Mutations in an antibody Fv against a Eucalyptus KH type-2 domain-containing protein

The starting design is an antibody Fv modelled against a KH type-2 domain-containing protein from Eucalyptus, of which the sequence here may be a single domain. All structures, and every gain, loss or lack of change in binding, are computed rather than measured. Residues are numbered sequentially along each chain, not by an antibody convention.

Target: MARKVVIDLMTEDNTRKAKARTIATSAATDVISTRYVGERGTMLEVIAERIEADTVVGKIRKEAKLRDAKLISVGDQN

Starting design: VH: EVQLVQSGAEVKKPGESLKISCKGSGYDFTQSFIGWVRQMPGKGLEWMGIIIYLYLNSRYSPSFQGQVTISADKSITTAYLQWSSLKASDTAMYYCARGVFDAGGTLFDLWGQGTLVTVSS VL: DIVMTQTPLSSPVTLGQPASISCRSSQSLSKYGGNYDLSWLQQRPGQPPRLLIYEASKRASGVPDRFSGSGAGTDFTLKISRVEAEDVGVYYCMQTLQVIPTFGGGTKVEIK

Predicted starting complex, target first:
């Protein structure tokens, strides 16, 4: 069953958002899709078969230099 | 200057192995990935899978899972598509494409010239 | 996987006249801001694919303004306002919402 993770990137910077999306797509196992969501497009939605959400957020904070990025939700995708 | 150059055409027999390459130059790999696309003679395009350079992660479309191996060597900016045992039905043109994320979108703006693989007895 | 359905399969067109190609996805390709993860590619005879349109309506670098893309949700259109001889080839829509994209079946544009 696929998992849905939503991460608030806390940025509108397209370069940093692109880095974050690349990290999420690479770091999670069996990622199905990634996309930006939310009113200002600052949230990253990740759909994956297996995902270690805290690890992905940590990599985004460190490697995309988005220290305020935070996990919003983790759930099953229906 | 930014380009993908694929290895040359191959003529093989069923059961033989094969590894073809896609060498990139002139771009930053940290935010890019390489996809492989098959075009059977007279047919449309079909996506086989991708590899993301950041952690060298491969992903495959369901039709190609277990059928090929996609890999890469960061140090020479080269992605590979590999068969352990070719079949006649693998006869096709194979393209590589670079994917990037920009402005919130995904785009495949750079394509290799293609590698024709012919498998016949 | 998201299935992409293109019509027509073949579009013979008189030089200088418009062409219109339709693409339908099995799922919405929506993202924030009203843009969509849909691309159009051109493959001229004997050549590799070339990106024409991304995000449903944005022209790639070097693509003439006679090419335009439009659409929303699950229904997308590529238009060529005045077909030129160099526009002969096969056109593919491609969803990029998923990590592994999928192509439409292709539409052959040819001069009649």
């Amino acid at each position: 069953m696929a998992r849905k993770v939503v991460i608030d990137l806390m940025t509108e910077d397209n370069t940093r958002k692109a880095k974050a999306r690349t990290i999420a797509t690479s770091a999670a196992t069996d990622v199905i899709s990634t996309r930006y969501v939310g009113e200002r497009g600052t949230m990253l939605e990740v759909i994956a078969e297996r995902i270690e959400a805290d690890t992905v957020v940590g990599k985004i904070r460190k490697e995309a230099k988005l220290r305020d990025a935070k996990l919003i939700s983790v759930g099953d995708q229906n | 200057e930014v380009q993908l150059v694929q290895s040359g055409a191959e003529v093989k027999k069923p059961g033989e192995s094969l590894k073809i390459s896609c060498k990139g130059s002139g771009y930053d790999f940290t935010q890019s990935f390489i996809g492989w696309v098959r075009q059977m003679p007279g047919k449309g395009l079909e996506w086989m899978g991708i590899i993301i350079y950041l952690y060298l992660n491969s992903r495959y479309s369901p039709s190609f899972q277990g059928q090929v191996t996609i890999s890469a060597d960061k140090s020479i900016t080269t992605a590979y598509l590999q068969w352990s045992s070719l079949k006649a039905s693998d006869t096709a043109m194979y393209y590589c494409a670079r994917g990037v994320f920009d402005a919130g979108g995904t785009l495949f703006d750079l394509w290799g010239q293609g590698t024709l693989v012919t498998v016949s007895s | 996987d998201i299935v992409m359905t293109q019509t027509p399969l073949s579009s013979p067109v008189t030089l200088g006249q418009p062409a219109s190609i339709s693409c339908r996805s099995s799922q919405s390709l929506s993202k924030y801001g009203g843009n969509y993860d849909l691309s159009w590619l051109q493959q001229r005879p004997g050549q590799p694919p070339r990106l024409l349109i991304y995000e449903a309506s944005k022209r790639a670098s070097g693509v003439p303004d006679r090419f335009s893309g439009s659409g929303a949700g699950t229904d997308f259109t590529l238009k060529i306002s005045r077909v030129e001889a160099e526009d002969v080839g096969v056109y593919y829509c491609m969803q990029t919402l998923q990590v592994i994209p999928t192509f439409g079946g292709g539409t052959k544009v040819e001069i009649k």

The heavy chain lies along a target helix. Heavy-chain Q31 in CDR-H1 touches target K19, while I52, L54, Y55 and N57 in CDR-H2 together cover target T22, I23, T25, S26 and A27. Heavy-chain R59 reaches target D30 in the following loop, and F101 and T106 in CDR-H3 meet target R21. The light chain takes the next strand and loop: its V99 pairs with target I32, its S30 backbone hydrogen-bonds to target R35, and its Y32 lies across target V37 to G41. Each step mutates the reference, meaning the best design so far, and is compared with it.

Step 1. The binder bearing light-chain V99S is predicted to bind the target less well than the reference. V99, in CDR-L3, rests against target T25, V31 and I32 and shares a backbone-to-backbone hydrogen bond with I32. The serine variant cannot be placed reliably on the target, so its contacts are unknown. Serine has the same backbone groups, which suggests that the missing element is valine's nonpolar bulk against a largely hydrophobic patch. V99 stays.

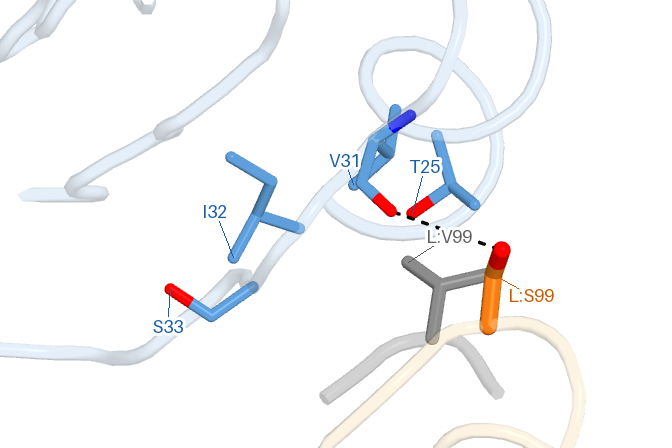
Light-chain V99S, with the old side chain in gray, the new one in orange, and target T25, V31, I32 and S33 in blue. Each close-up shows one of several predicted models, with close polar atoms joined by dashes; the text follows the consensus of the predictions, so the two can differ.

Step 2. Relative to the reference, heavy-chain F101E + light-chain Y32N is predicted to disfavor complex formation. In the reference, the F101 ring lies on target R21 and T22, and Y32 covers the target loop while hydrogen-bonding to the backbone of E39 and R40. No dependable arrangement emerges for the mutant complex. Trading two broad rings for smaller polar groups plausibly costs packing, but the effect cannot be assigned to either mutation. Neither is kept.

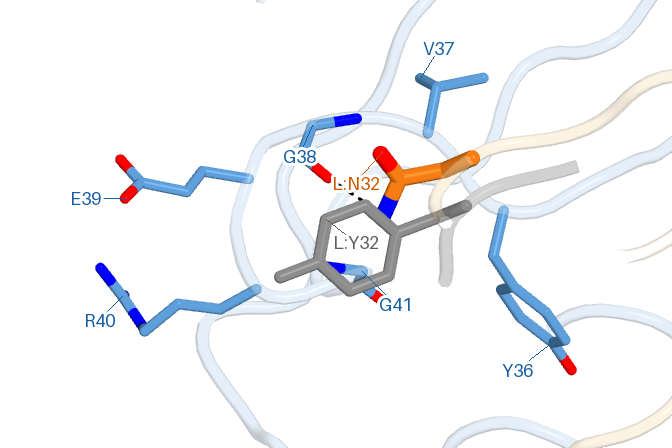
Light-chain Y32N beside target Y36 to G41.

Step 3. Under heavy-chain N57L, the computed affinity hardly moves. N57 touches target S26 and hydrogen-bonds to its backbone, whereas leucine keeps the contact without the bond. That bond therefore appears dispensable, or its loss is offset by nonpolar packing. The reference is unchanged.

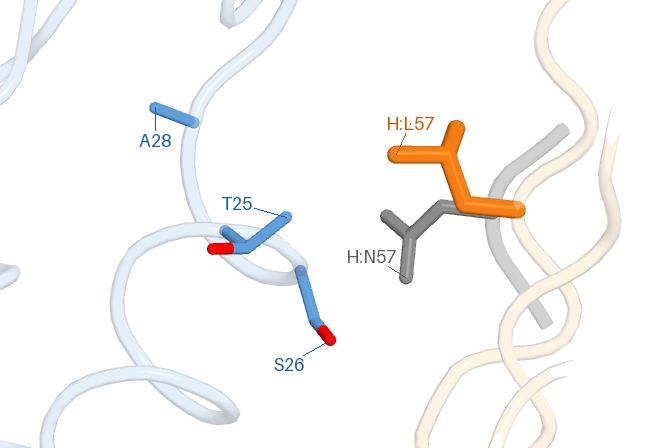
Heavy-chain N57L with target T25, S26 and A28.

Step 4. With heavy-chain Y55S in place, predicted binding is weaker than for the reference. Y55 sits over target S26 and A27 and forms a hydrogen bond with target E63. The mutant's position on the target is uncertain. Serine retains a hydroxyl but is probably too short to cover the end of the helix or reach E63. Y55 is retained.

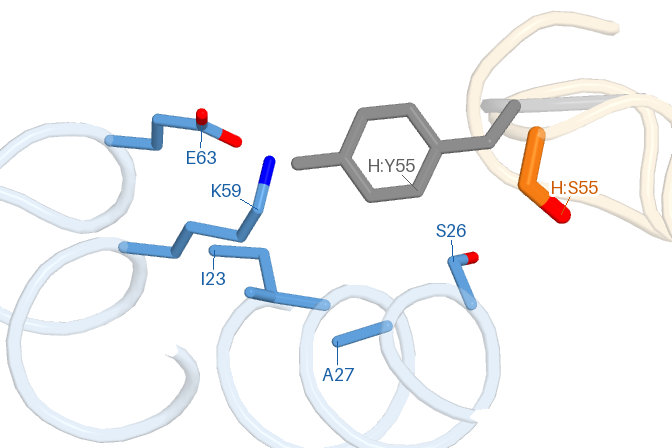
Heavy-chain Y55S with target I23, S26, A27, K59 and E63.

Step 5. The binder bearing light-chain Y32W is expected to hold the target about as well as the reference. Tryptophan keeps tyrosine's hydrogen bond to the target E39 backbone and its packing against R40 and G41, but gives up the packing on V37 to E39 and the bond to R40. Elsewhere, heavy-chain R59 gains a hydrogen bond to the target T29 backbone. The loop seems to tolerate a different ring without benefit, and Y32 stays.

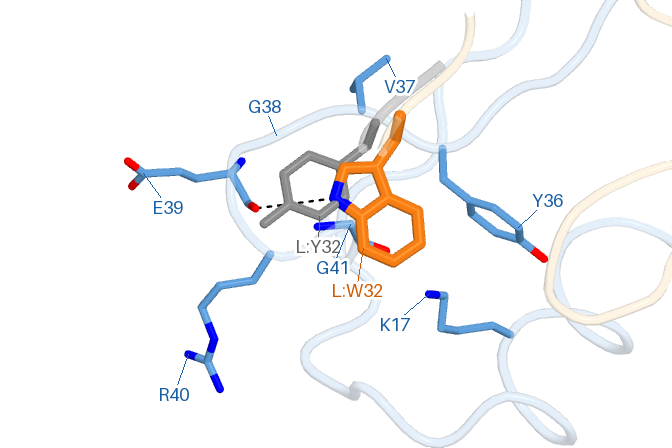
Light-chain Y32W with target K17 and Y36 to G41.

Step 6. Relative to the reference, light-chain K31Q is predicted to favor complex formation. The lysine only grazes target Y36, while glutamine lies against target R35 and hydrogen-bonds to the Y36 backbone. A neutral amide may suit this site because it can bond to the strand without placing a positive charge beside an arginine. Neighboring light-chain Y32 exchanges packing on target G38 and E39 for contact with Y36 and a bond to the G41 backbone, and heavy-chain T106 loses its bond to target R21. This variant becomes the reference.

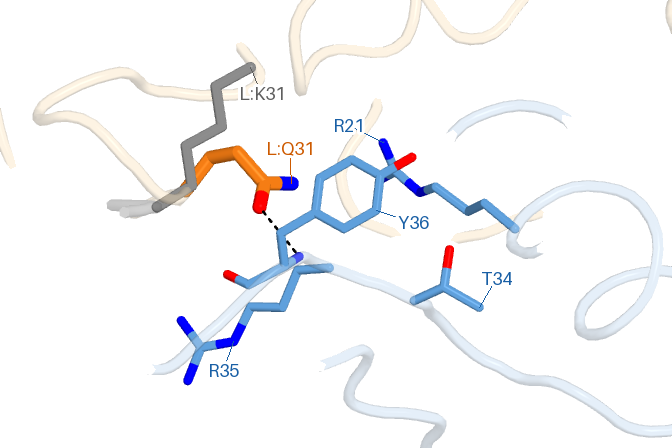
Light-chain K31Q with target R21, T34, R35 and Y36.

Step 7. Under light-chain S30T, the modelled affinity stays about level. In the current reference S30 makes only marginal contact with target R35, and threonine does the same, so its extra methyl group apparently finds little to engage. A new contact between heavy-chain A103 and target N14 brings no evident advantage. The mutation is not carried forward.

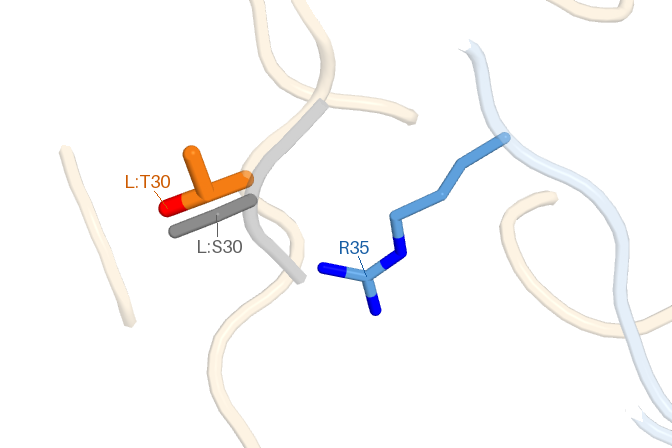
Light-chain S30T next to target R35.

Step 8. With heavy-chain D102L in place, predicted binding is much stronger than for the reference. D102, in CDR-H3, has no consistent contact with the target, whereas L102 hydrogen-bonds through its backbone to target R21. Heavy-chain A103 settles against target N14 and K17, and the heavy-chain Y55 backbone gains a bond to target S26. Since the new bond at position 102 does not use the side chain, leucine may act indirectly, by favoring a loop shape that fits the helix as well as removing a charge that is costly to shield from water. This variant becomes the reference.

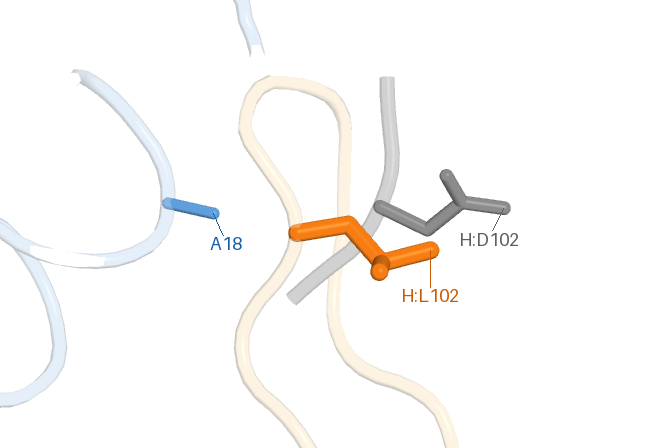
Heavy-chain D102L near target A18.

Step 9. The binder bearing heavy-chain I52F is predicted to bind about as well as the reference. Both side chains rest on target T25 and S26. With the larger ring, heavy-chain Q31 loses contact with target K19, heavy-chain L54 with target T22, and heavy-chain Y55 drops its backbone bond to target S26. The site seems to accommodate the bulk, although the contacts do not explain why these losses cost so little. I52 stays.

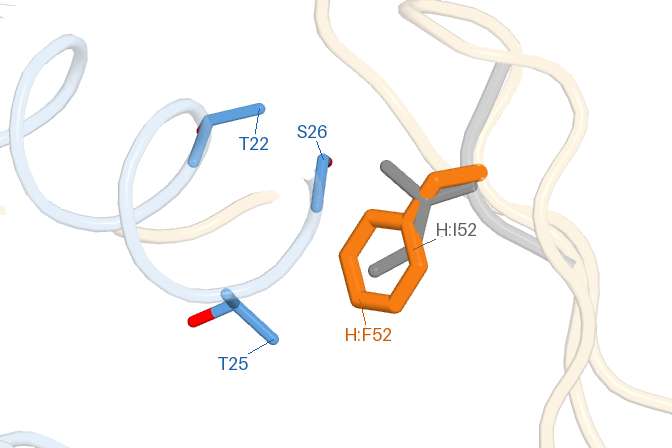
Heavy-chain I52F with target T22, T25 and S26.

Step 10. Relative to the reference, heavy-chain T106V seems to leave modelled complex formation unaffected. T106 again hydrogen-bonds to target R21 in this reference. Valine, similar in shape but lacking the hydroxyl, merely brushes it. The bond probably contributes little, perhaps because the CDR-H3 backbone also holds that arginine. The reference stands.

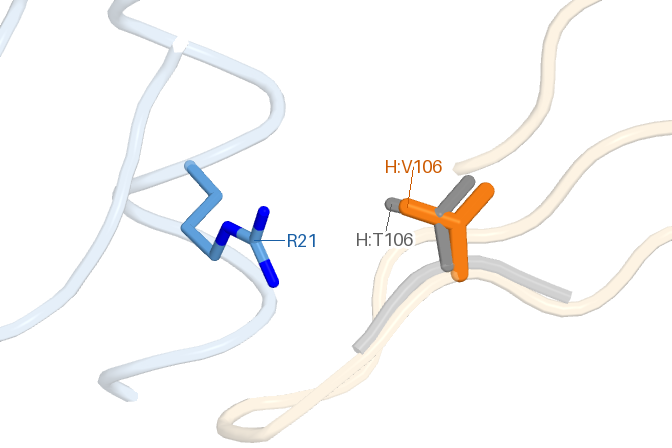
Heavy-chain T106V beside target R21.

Step 11. Under heavy-chain L102V, the predicted affinity falls sharply. Leucine's backbone bond to target R21 gives way to faint contacts with target R21 and Y36. Heavy-chain G105 and T106 also lose their bonds to R21, and heavy-chain A103 leaves target K17, while heavy-chain Q31 gains contact with target T22. Being nonpolar thus appears not to be enough at position 102. Valine branches closer to the backbone than leucine and may disturb the loop shape that surrounds the arginine. L102 is retained.

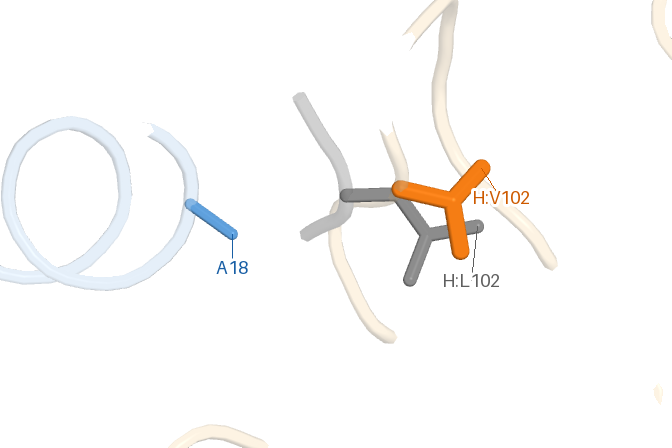
Heavy-chain L102V near target A18.

Step 12. With heavy-chain Q31D + S58T in place, computed binding is about the same as for the reference. Aspartate turns the contact with target K19 into a salt bridge, while position 58 has no regular target contact as either serine or threonine. Heavy-chain R59 loses a hydrogen bond to the target T29 backbone. Surface salt bridges often yield little because water competes for both charges, though opposing effects could also cancel here. Neither mutation is kept.

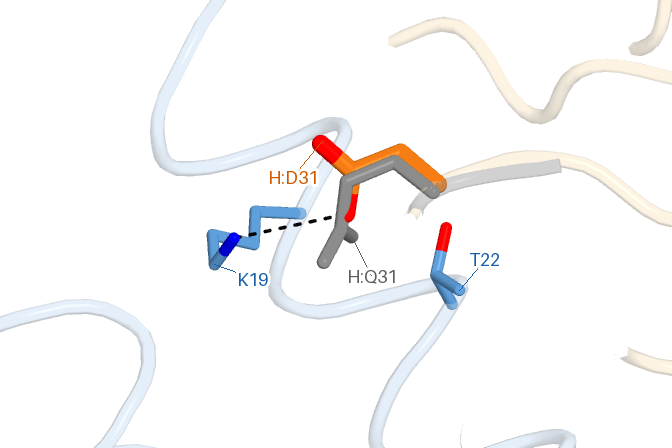
Heavy-chain Q31D with target K19 and T22.

Step 13. The binder bearing heavy-chain Q31Y + light-chain G33Y is expected to bind about as well as the reference. Heavy-chain Y31 extends glutamine's contact with target K19 to T22 and I23, while light-chain position 33 makes no lasting contact before or after. Hydrogen bonds from heavy-chain T106 to target R21 and from light-chain Y32 to the target E39 backbone disappear, possibly offsetting the wider packing. The reference is unchanged.

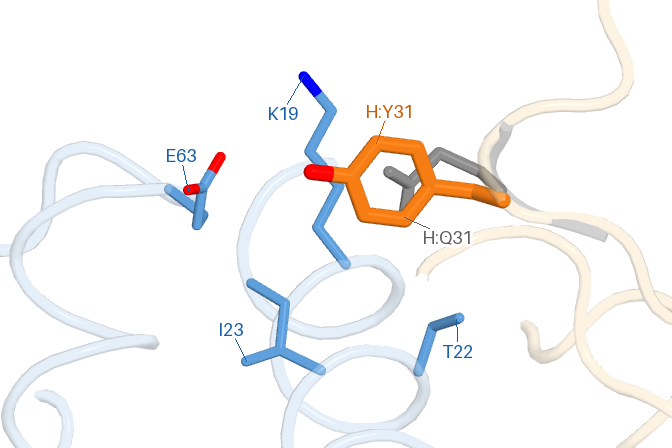
Heavy-chain Q31Y with target K19, T22, I23 and E63.

Step 14. Relative to the reference, light-chain Y32Q is predicted to leave complex formation largely unaffected. Glutamine keeps the contact with target Y36 but replaces tyrosine's interactions with E39, R40 and G41 with a hydrogen bond to target K17. Light-chain Q31 adds a bond to the target T34 backbone. An aromatic ring therefore appears unnecessary here in this background, perhaps because the polar contacts compensate. Y32 stays.

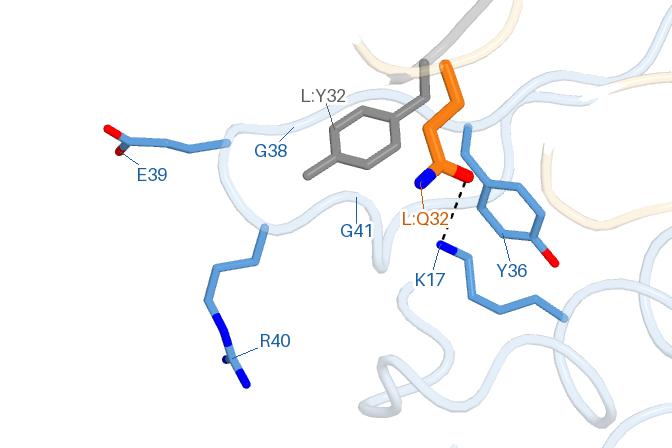
Light-chain Y32Q with target K17, Y36 and G38 to G41.

Step 15. Under heavy-chain Q31Y + L107K, the predicted affinity rises. Y31 again spreads from target K19 onto T22 and I23, while neither leucine nor lysine at 107 engages the target consistently. Light-chain Q31 gains a bond to the target T34 backbone, heavy-chain T106 loses its bond to target R21, and light-chain Y32 loses its bond to the target R40 backbone. The added packing may help, but it also occurs in the neutral step 13, so an indirect effect of K107 is possible and neither mutation can be credited alone. Both are carried forward.

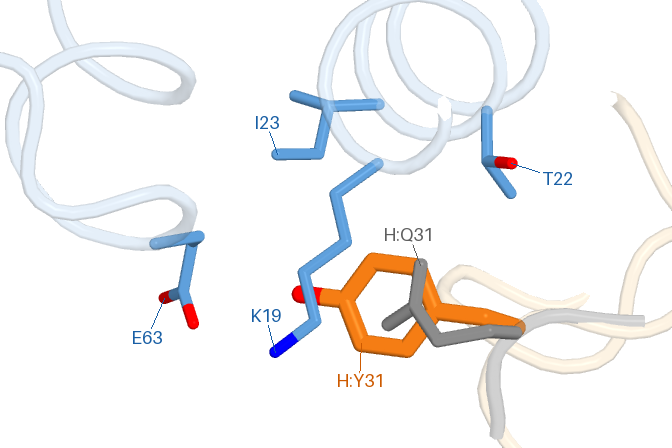
Heavy-chain Q31Y beside target K19, T22, I23 and E63.

The best design overall carries light-chain K31Q and heavy-chain Q31Y + D102L + L107K. It is predicted to bind far better than the starting design, and its interface is modelled with confidence.

Final design: VH: EVQLVQSGAEVKKPGESLKISCKGSGYDFTYSFIGWVRQMPGKGLEWMGIIIYLYLNSRYSPSFQGQVTISADKSITTAYLQWSSLKASDTAMYYCARGVFLAGGTKFDLWGQGTLVTVSS VL: DIVMTQTPLSSPVTLGQPASISCRSSQSLSQYGGNYDLSWLQQRPGQPPRLLIYEASKRASGVPDRFSGSGAGTDFTLKISRVEAEDVGVYYCMQTLQVIPTFGGGTKVEIK

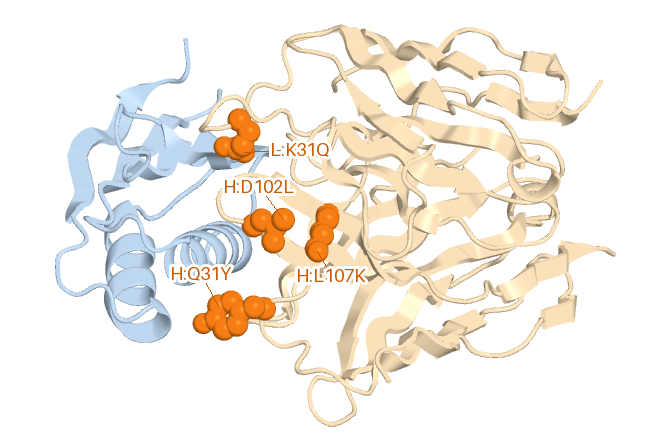
The whole final complex, with the target in pale blue, the binder in pale orange and the side chains that differ from the start as orange spheres.

The predictions favor a binder that covers the target helix and hydrogen-bonds to the adjoining strand. The largest effects lie at heavy-chain position 102, where leucine is preferred and accompanies a CDR-H3 backbone that holds target R21. Along the strand, the preferred residues are a nonpolar valine at light-chain 99 and a neutral glutamine at light-chain 31. Tyrosine is favored at heavy-chain 55, over target S26 and A27, and heavy-chain Y31 and K107 are supported as a pair. Heavy-chain F101 seems worth keeping, although it is never changed alone.

There is more latitude at heavy-chain 52, 57 and 106 and at light-chain 30 and 32, where the single substitutions tried change predicted binding little. The predictions argue against aspartate or valine at heavy-chain 102, serine at heavy-chain 55 or light-chain 99, lysine at light-chain 31, and the combination of heavy-chain F101E + light-chain Y32N.